# Fitting a nanobody to a tyrosine site on a polyketide cyclase

A helical tyrosine, flanked by phenylalanines and other hydrophobic residues, is the landmark of this site on a polyketide cyclase from Bacillota. The binder is a 116-residue nanobody (VHH). Nothing here is measured in a lab: both the structures and the changes in binding are computed.

Target sequence: MVSVSTFAEFDCDIKYVWQAVTSLTDYSWRSGIKNIIIGKDNKQFDEHTKDGFVTHFKITKFKPYDFYEFDMENDNLTGRWKGKFIFSGGRTFVEFTEEASAKKFYIKPFLKAYLKSQQKIYIADLKKKLEKYSHRRNKK

Starting nanobody: QVQLVESGGGLVQPGGRLRLSCAASGFTDDKRAIQWYRQSPGTERELVAAIIIATARADYGDSVKGRFTISRDNAKTTVYLEMNSLKPEDTATYYCSAFYKMRDYWGRGTQVTVSS

Co-folded model of the target and the binder:
Amino acid sequence: MVSVSTFAEFDCDIKYVWQAVTSLTDYSWRSGIKNIIIGKDNKQFDEHTKDGFVTHFKITKFKPYDFYEFDMENDNLTGRWKGKFIFSGGRTFVEFTEEASAKKFYIKPFLKAYLKSQQKIYIADLKKKLEKYSHRRNKK
Amino acid sequence: QVQLVESGGGLVQPGGRLRLSCAASGFTDDKRAIQWYRQSPGTERELVAAIIIATARADYGDSVKGRFTISRDNAKTTVYLEMNSLKPEDTATYYCSAFYKMRDYWGRGTQVTVSS
């Protein structure tokens, strides 16, 4: 099992960060995602990447503006993603943690670097998505 | 484009030996694993052996440990499976597979038949 965490801050209201992260329909801002297909009871969804891979997700915790958690699985890994959200001093702070296990021993050497790379891309995409809601970009 | 081409399969007597080769191309670095899987009709694919190309670290399925050896050449373009003390239970289609940039790639397979 490997675990990677990232911290980020956004100069905007928590509602914008929460909505961008938890939406299953507004995902065009995410690099590499072709489509999200929503499953039964809106607790399950599949992400289809542009290069043809599918990952299955199940939402396990949903506490608005506080905590978001889901399990994930594909042919190569099983895992869990956790998001903590805090609004303070006019800014939103997040901690995103991804924990994953390789299904095969020869995947293990590559898994942590892959997760770190994917988290970096995700945060960059999210910052770009939320730029228009930034309080401090309109100074002076 | 990734390409994997197996060779070296055939018919062999119990107790015999074979050497399978996998010609692997289309990679831009050595950050990959190459593995052999096998499958008999009506069964699931079984991992036989795997090698991490950069380090040559290898591991084996329990049923072949001590009898089979996986290796790669110095150019890192060919992976071998040396199969010794072959048994009828080793009869299967053997597939070369690559794990590269978190994706799986598969060859077309080569048949190994162990029979009297």

Residues are numbered straight along each chain, without an antibody numbering scheme.

In the starting model, the target's Tyr106 is surrounded by the nanobody's Ala33 and Gln35 (CDR1), Leu47 (framework), Ala50 and Ile52 (CDR2) and Phe99 (CDR3), and it hydrogen-bonds to framework Tyr37. The binder's Ala50 and Asp59 lie against the target's Phe105. The rest of CDR3 reaches further out, with Met102 touching the target's Ile107 and Tyr114, Arg103 forming a salt bridge with Asp51, and Asp104 hydrogen-bonding to Asn76.

All mutations are in the nanobody. Each variant is built on, and compared with, the best design so far, called the parent.

## 1. Ile52→Arg + Arg103→Leu

The Ile52→Arg + Arg103→Leu variant scores below the parent and is dropped. In CDR2, Ile52 rests against the target's Tyr106 and Phe110, whereas arginine reaches only Pro109. In CDR3, leucine keeps contact with the target's Asp51 and Phe53 but has no charge for the salt bridge. Either loss could matter, and this pair cannot separate them.

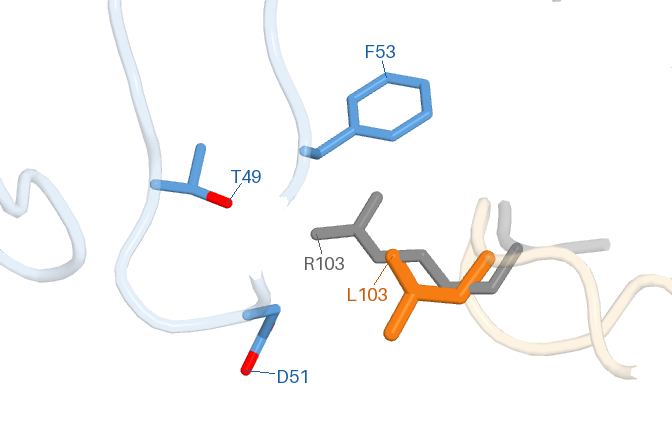
Arg103→Leu beside the target's Thr49, Asp51 and Phe53, with the old side chain in gray, the new one in orange and target residues in blue. Each close-up shows one of several predicted models, with close polar atoms joined by dashes; the text follows the consensus of the predictions, so the two can differ.

## 2. Phe99→Met

With Phe99→Met, the modelled interaction is about as strong as before, so the parent stays. Methionine retains the ring's hydrophobic contacts with the target's Tyr106, Ile107 and Phe110, giving up only Asn76. The binder's Asp104 also ends up near the like-charged Asp75 of the target. A flexible nonpolar chain can apparently stand in for the ring here.

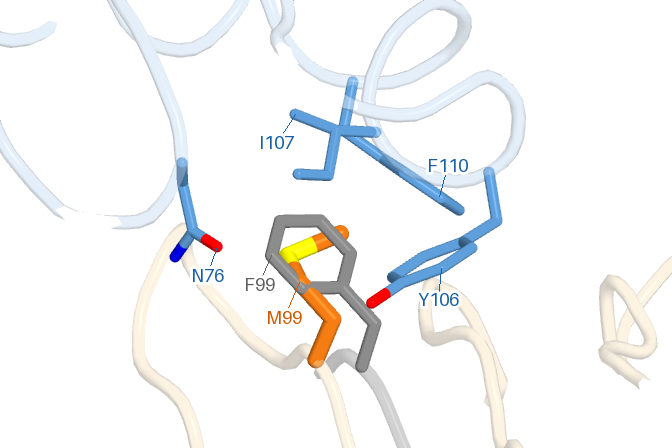
Phe99→Met with the target's Asn76, Tyr106, Ile107 and Phe110.

## 3. Ala50→Leu

Ala50→Leu is predicted to bind far worse and is discarded. The parent's alanine puts just a methyl group against the target's Phe105 and Tyr106. The leucine variant cannot be placed reliably on the target, so there are no new contacts to read. The likely problem is space, since leucine adds three carbons where two rings already sit close.

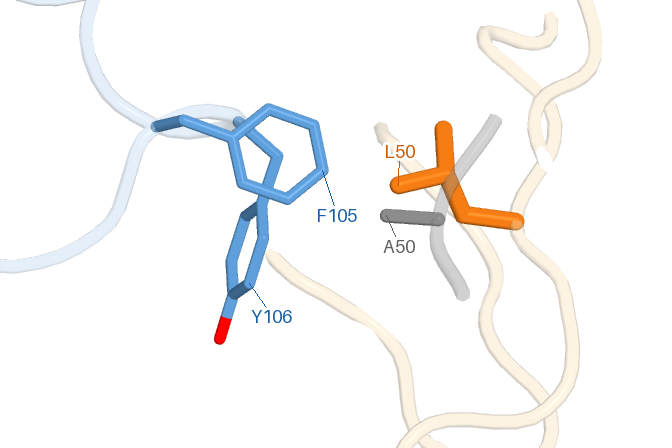
Ala50→Leu with the target's Phe105 and Tyr106.

## 4. Ile52→Leu

Ile52→Leu scores level with the parent and is not adopted. Moving the side chain's branch point trades contact with the target's Tyr106 for Pro109, while Phe110 stays covered. This position seems to tolerate a change of shape when the residue remains hydrophobic and similar in size.

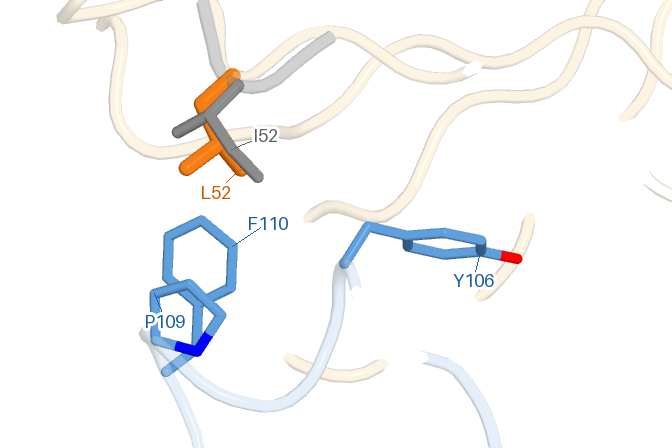
Ile52→Leu with the target's Tyr106, Pro109 and Phe110.

## 5. Phe99→Arg

Phe99→Arg is expected to be a much weaker binder, and the parent keeps its phenylalanine. That ring sits among the target's Tyr106, Ile107 and Phe110, with Asn76 alongside. Arginine leaves the binding mode too uncertain to describe. Since methionine is tolerated, the cost probably comes from pushing a charge into a largely nonpolar patch, more than from losing the ring.

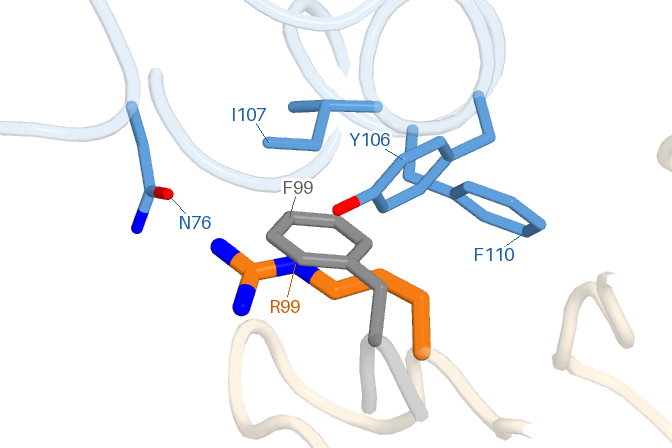
Phe99→Arg with the target's Asn76, Tyr106, Ile107 and Phe110.

## 6. Met102→Trp

Met102→Trp makes the modelled interaction much stronger, and this variant becomes the parent. Methionine at this CDR3 position touches only the target's Ile107 and Tyr114. Tryptophan keeps both and adds Asn76, Leu77, Phe110 and Leu111, spanning from the helical residues to a neighbouring loop and strand. That suggests a hydrophobic hollow which methionine leaves partly empty and a broad, flat ring can fill.

Elsewhere, the binder's Tyr37 gains a hydrogen bond to the target's Lys104, and the binder's Asp104 loses its bond to Asn76.

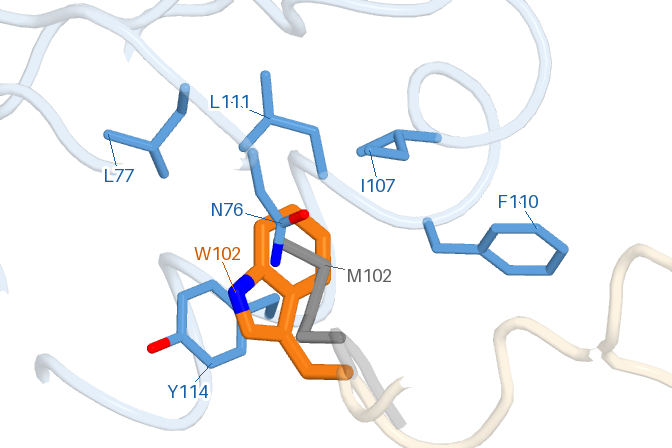
Met102→Trp with the target's Asn76, Leu77, Ile107, Phe110, Leu111 and Tyr114.

## 7. Arg103→Tyr

Arg103→Tyr leaves predicted binding essentially unchanged, so arginine stays. In the Trp102 parent, Arg103 leans on the target's Phe53 without a steady salt bridge to Asp51. Tyrosine makes the same Phe53 contact. Both side chains end in a flat group that can lie against a ring, which may be why they are interchangeable in this setting.

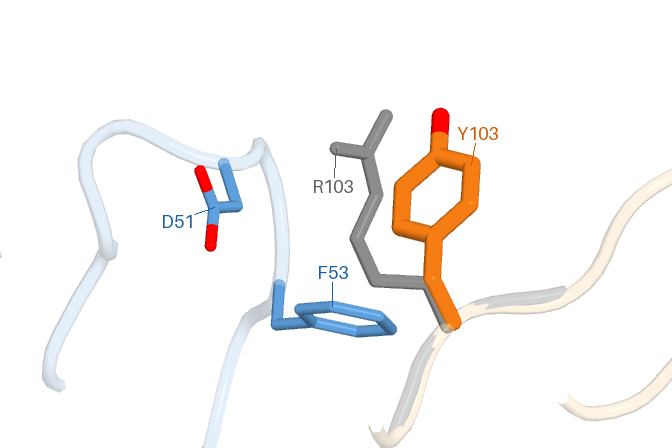
Arg103→Tyr with the target's Asp51 and Phe53.

## 8. Lys31→Arg

Lys31→Arg scores neither above nor below the parent and is set aside. This CDR1 residue only grazes the target's Phe110, whether it is lysine or arginine. Exchanging one long, positive side chain for another at the rim gives the interface little that is new.

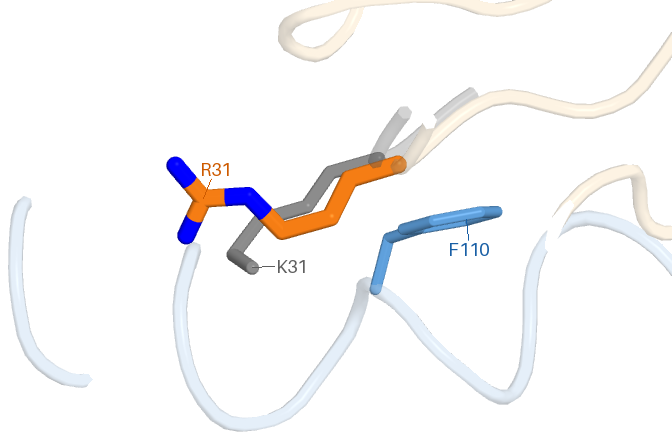
Lys31→Arg near the target's Phe110.

## 9. Ala50→Val

The modelled interaction gets much weaker with Ala50→Val, which is rejected. Valine still touches the target's Phe105 and Tyr106, but its neighbours suffer. The binder's Leu47 loses Tyr106, Ile52 loses the contact it has with Pro109 in this parent, and Tyr37 loses its hydrogen bond to Lys104. Lys31 settles closer to Phe110.

It looks as though the branched side chain wedges the surfaces out of register. Together with the leucine result, this suggests position 50 has little room beyond a methyl group.

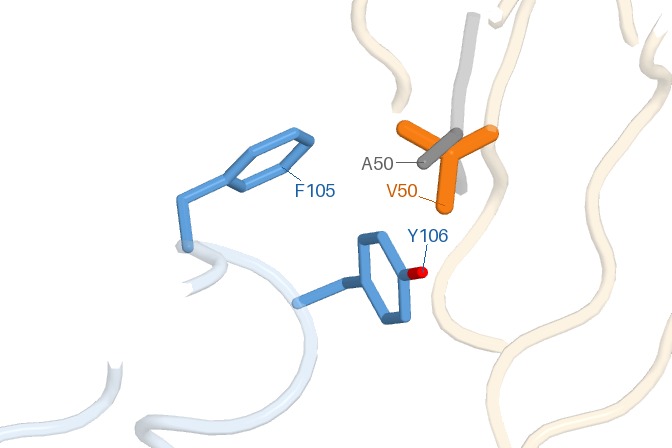
Ala50→Val with the target's Phe105 and Tyr106.

## 10. Lys31→Asp + Trp102→Met

Lys31→Asp + Trp102→Met scores far below the parent, and neither mutation is kept. Methionine falls back to the target's Ile107 and Tyr114, abandoning Asn76, Leu77, Phe110 and Leu111. The binder's Asp104 regains its hydrogen bond to Asn76, and Asp31 makes closer contact with Phe110 than lysine does.

Undoing the mutation from variant 6 probably explains much of the drop, although a carboxylate against a nonpolar ring could add to it.

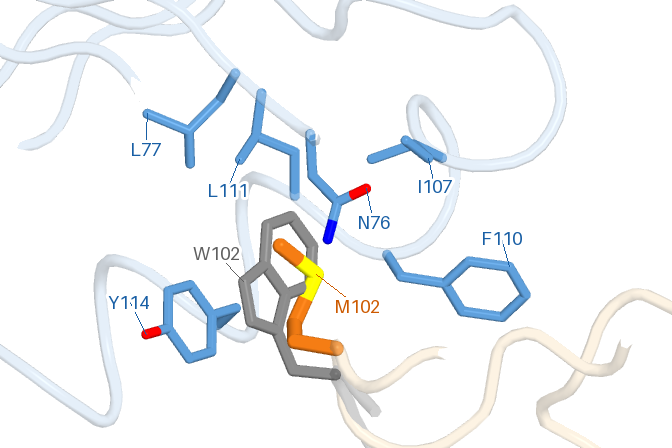
Trp102→Met with the target's Asn76, Leu77, Ile107, Phe110, Leu111 and Tyr114.

## 11. Asp59→Glu + Phe99→Tyr

Asp59→Glu + Phe99→Tyr is predicted to bind worse, leaving the parent in place. Both new residues keep the old partners: the target's Phe105 for Glu59, and Tyr106, Ile107 and Phe110 for Tyr99. The changes appear nearby, where the binder's Trp102 slips off Asn76 and Ile107 and picks up Ala113, and Tyr37 loses its bond to Lys104. The added hydroxyl may be nudging the tryptophan, but the longer acid could also contribute.

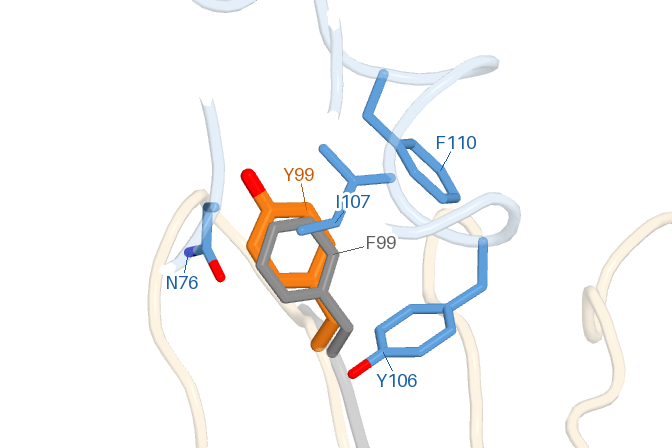
Phe99→Tyr with the target's Asn76, Tyr106, Ile107 and Phe110.

## 12. Asp29→Asn + Trp102→Phe

Asp29→Asn + Trp102→Phe is expected to be a stronger binder and takes over as the parent. Phenylalanine reaches the same target residues as tryptophan (Asn76, Leu77, Ile107, Phe110, Leu111 and Tyr114) and adds a backbone hydrogen bond to Asn76. The smaller ring may let CDR3 settle closer while still filling the hollow.

Position 29 in CDR1 has no lasting contact with the target as either residue. The contacts therefore point to Phe102, but neither mutation is tested alone, and removing a negative charge could act indirectly.

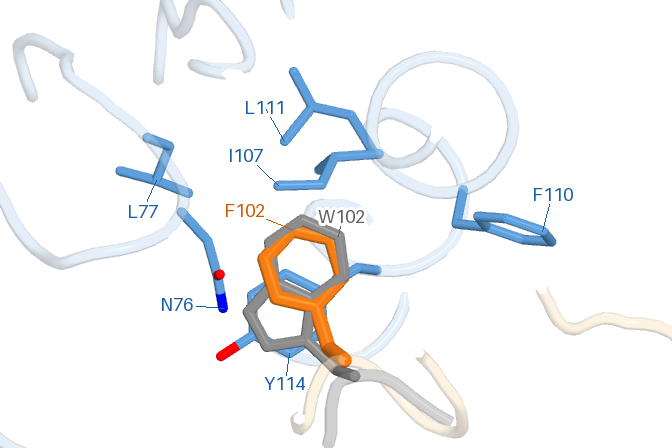
Trp102→Phe with the target's Asn76, Leu77, Ile107, Phe110, Leu111 and Tyr114.

## 13. Phe99→Tyr

On its own, Phe99→Tyr scores below the parent and is not retained. Tyrosine holds on to the target's Tyr106, Ile107 and Phe110 but loses Asn76. The binder's Phe102 shifts toward Ala113, losing Leu77 and Asn76, including the backbone hydrogen bond.

This resembles the shift in variant 11, now without Glu59. Positions 99 and 102 seem to fit as a unit, so one extra hydroxyl on the first can unseat the second.

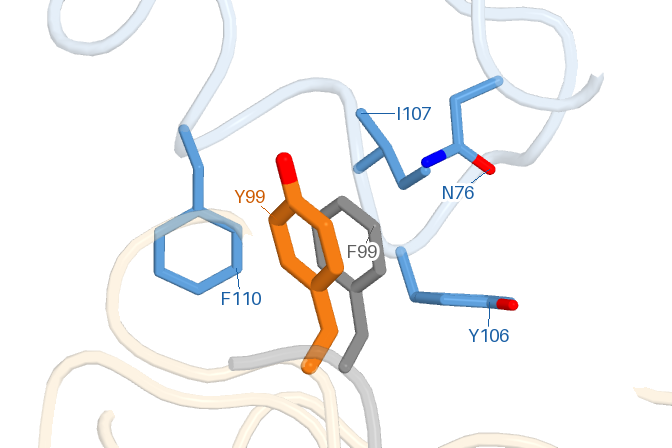
Phe99→Tyr alone, with the target's Asn76, Tyr106, Ile107 and Phe110.

## 14. Lys31→Leu + Ala33→Asp

Predicted binding is far worse with Lys31→Leu + Ala33→Asp, and both are discarded. In the parent, Lys31 only brushes the target's Phe110, while Ala33 sits directly against Tyr106. The variant yields no trustworthy arrangement of the complex. Aspartate is the likelier cause, because it brings bulk and charge to a closely packed spot, but the leucine cannot be cleared.

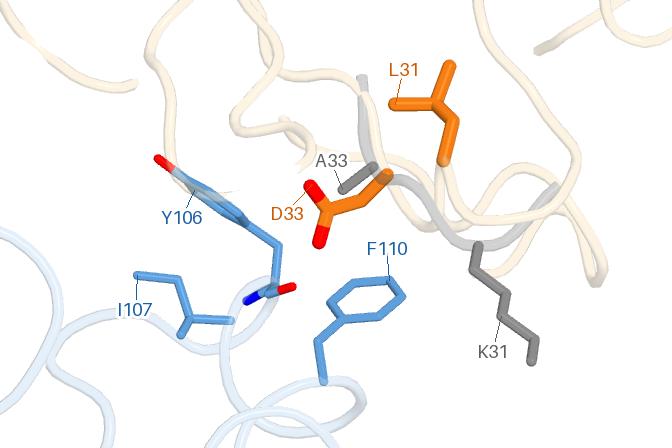
Ala33→Asp and Lys31→Leu, with the variant laid onto the parent's pose beside the target's Tyr106, Ile107 and Phe110.

## 15. Arg103→Leu

Arg103→Leu weakens the modelled interaction, so the parent stands. In this Phe102 parent, arginine forms a salt bridge with the target's Asp51 as well as touching Phe53. Leucine contacts both but cannot pair with the charge. The binder's Phe99 also loses Asn76, and Phe102 loses its backbone hydrogen bond to that residue.

Arginine may help hold CDR3 in position. Charge need not be the whole explanation, since tyrosine is tolerated in the Trp102 parent, where the salt bridge is absent.

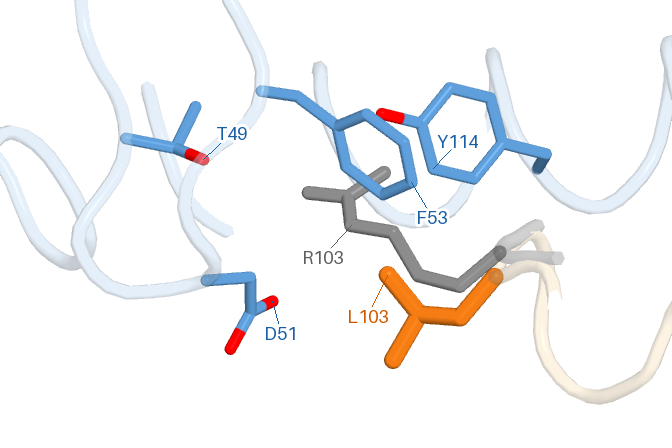
Arg103→Leu with the target's Thr49, Asp51, Phe53 and Tyr114.

## The resulting design

The best design is variant 12, which differs from the start by Asp29→Asn + Met102→Phe. It is predicted to bind far better than the starting nanobody, and its interface is modelled with confidence.

Final nanobody: QVQLVESGGGLVQPGGRLRLSCAASGFTNDKRAIQWYRQSPGTERELVAAIIIATARADYGDSVKGRFTISRDNAKTTVYLEMNSLKPEDTATYYCSAFYKFRDYWGRGTQVTVSS

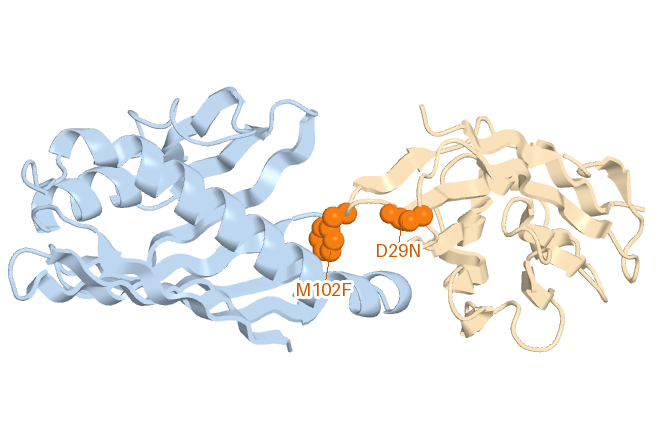
The whole final complex, with the target in pale blue, the binder in pale orange and the side chains that differ from the start as orange spheres.

## What this target wants from a binder

The predictions favor a close fit around the target's Phe105 and Tyr106. Keep alanine at binder position 50, where both valine and leucine are very costly, and probably at 33 too. Gln35, Tyr37 and Leu47 line Tyr106 in the final model, though none of them is mutated here. Position 52 accepts either isoleucine or leucine against Phe110.

The clearest predicted gain comes from an aromatic ring at binder position 102, set among the target's Leu77, Ile107, Phe110, Leu111 and Tyr114. Tryptophan far outdoes methionine, and phenylalanine, alongside Asn29, does better still. Next to it, position 99 favors a nonpolar side chain such as phenylalanine or methionine. At 103, arginine suits the target's Asp51 and Phe53, with tyrosine a possible alternative.

The changes to avoid, by these predictions, are extra bulk at 50, a positive charge or a hydroxyl at 99, leucine at 103 and, less certainly, an acid at 33.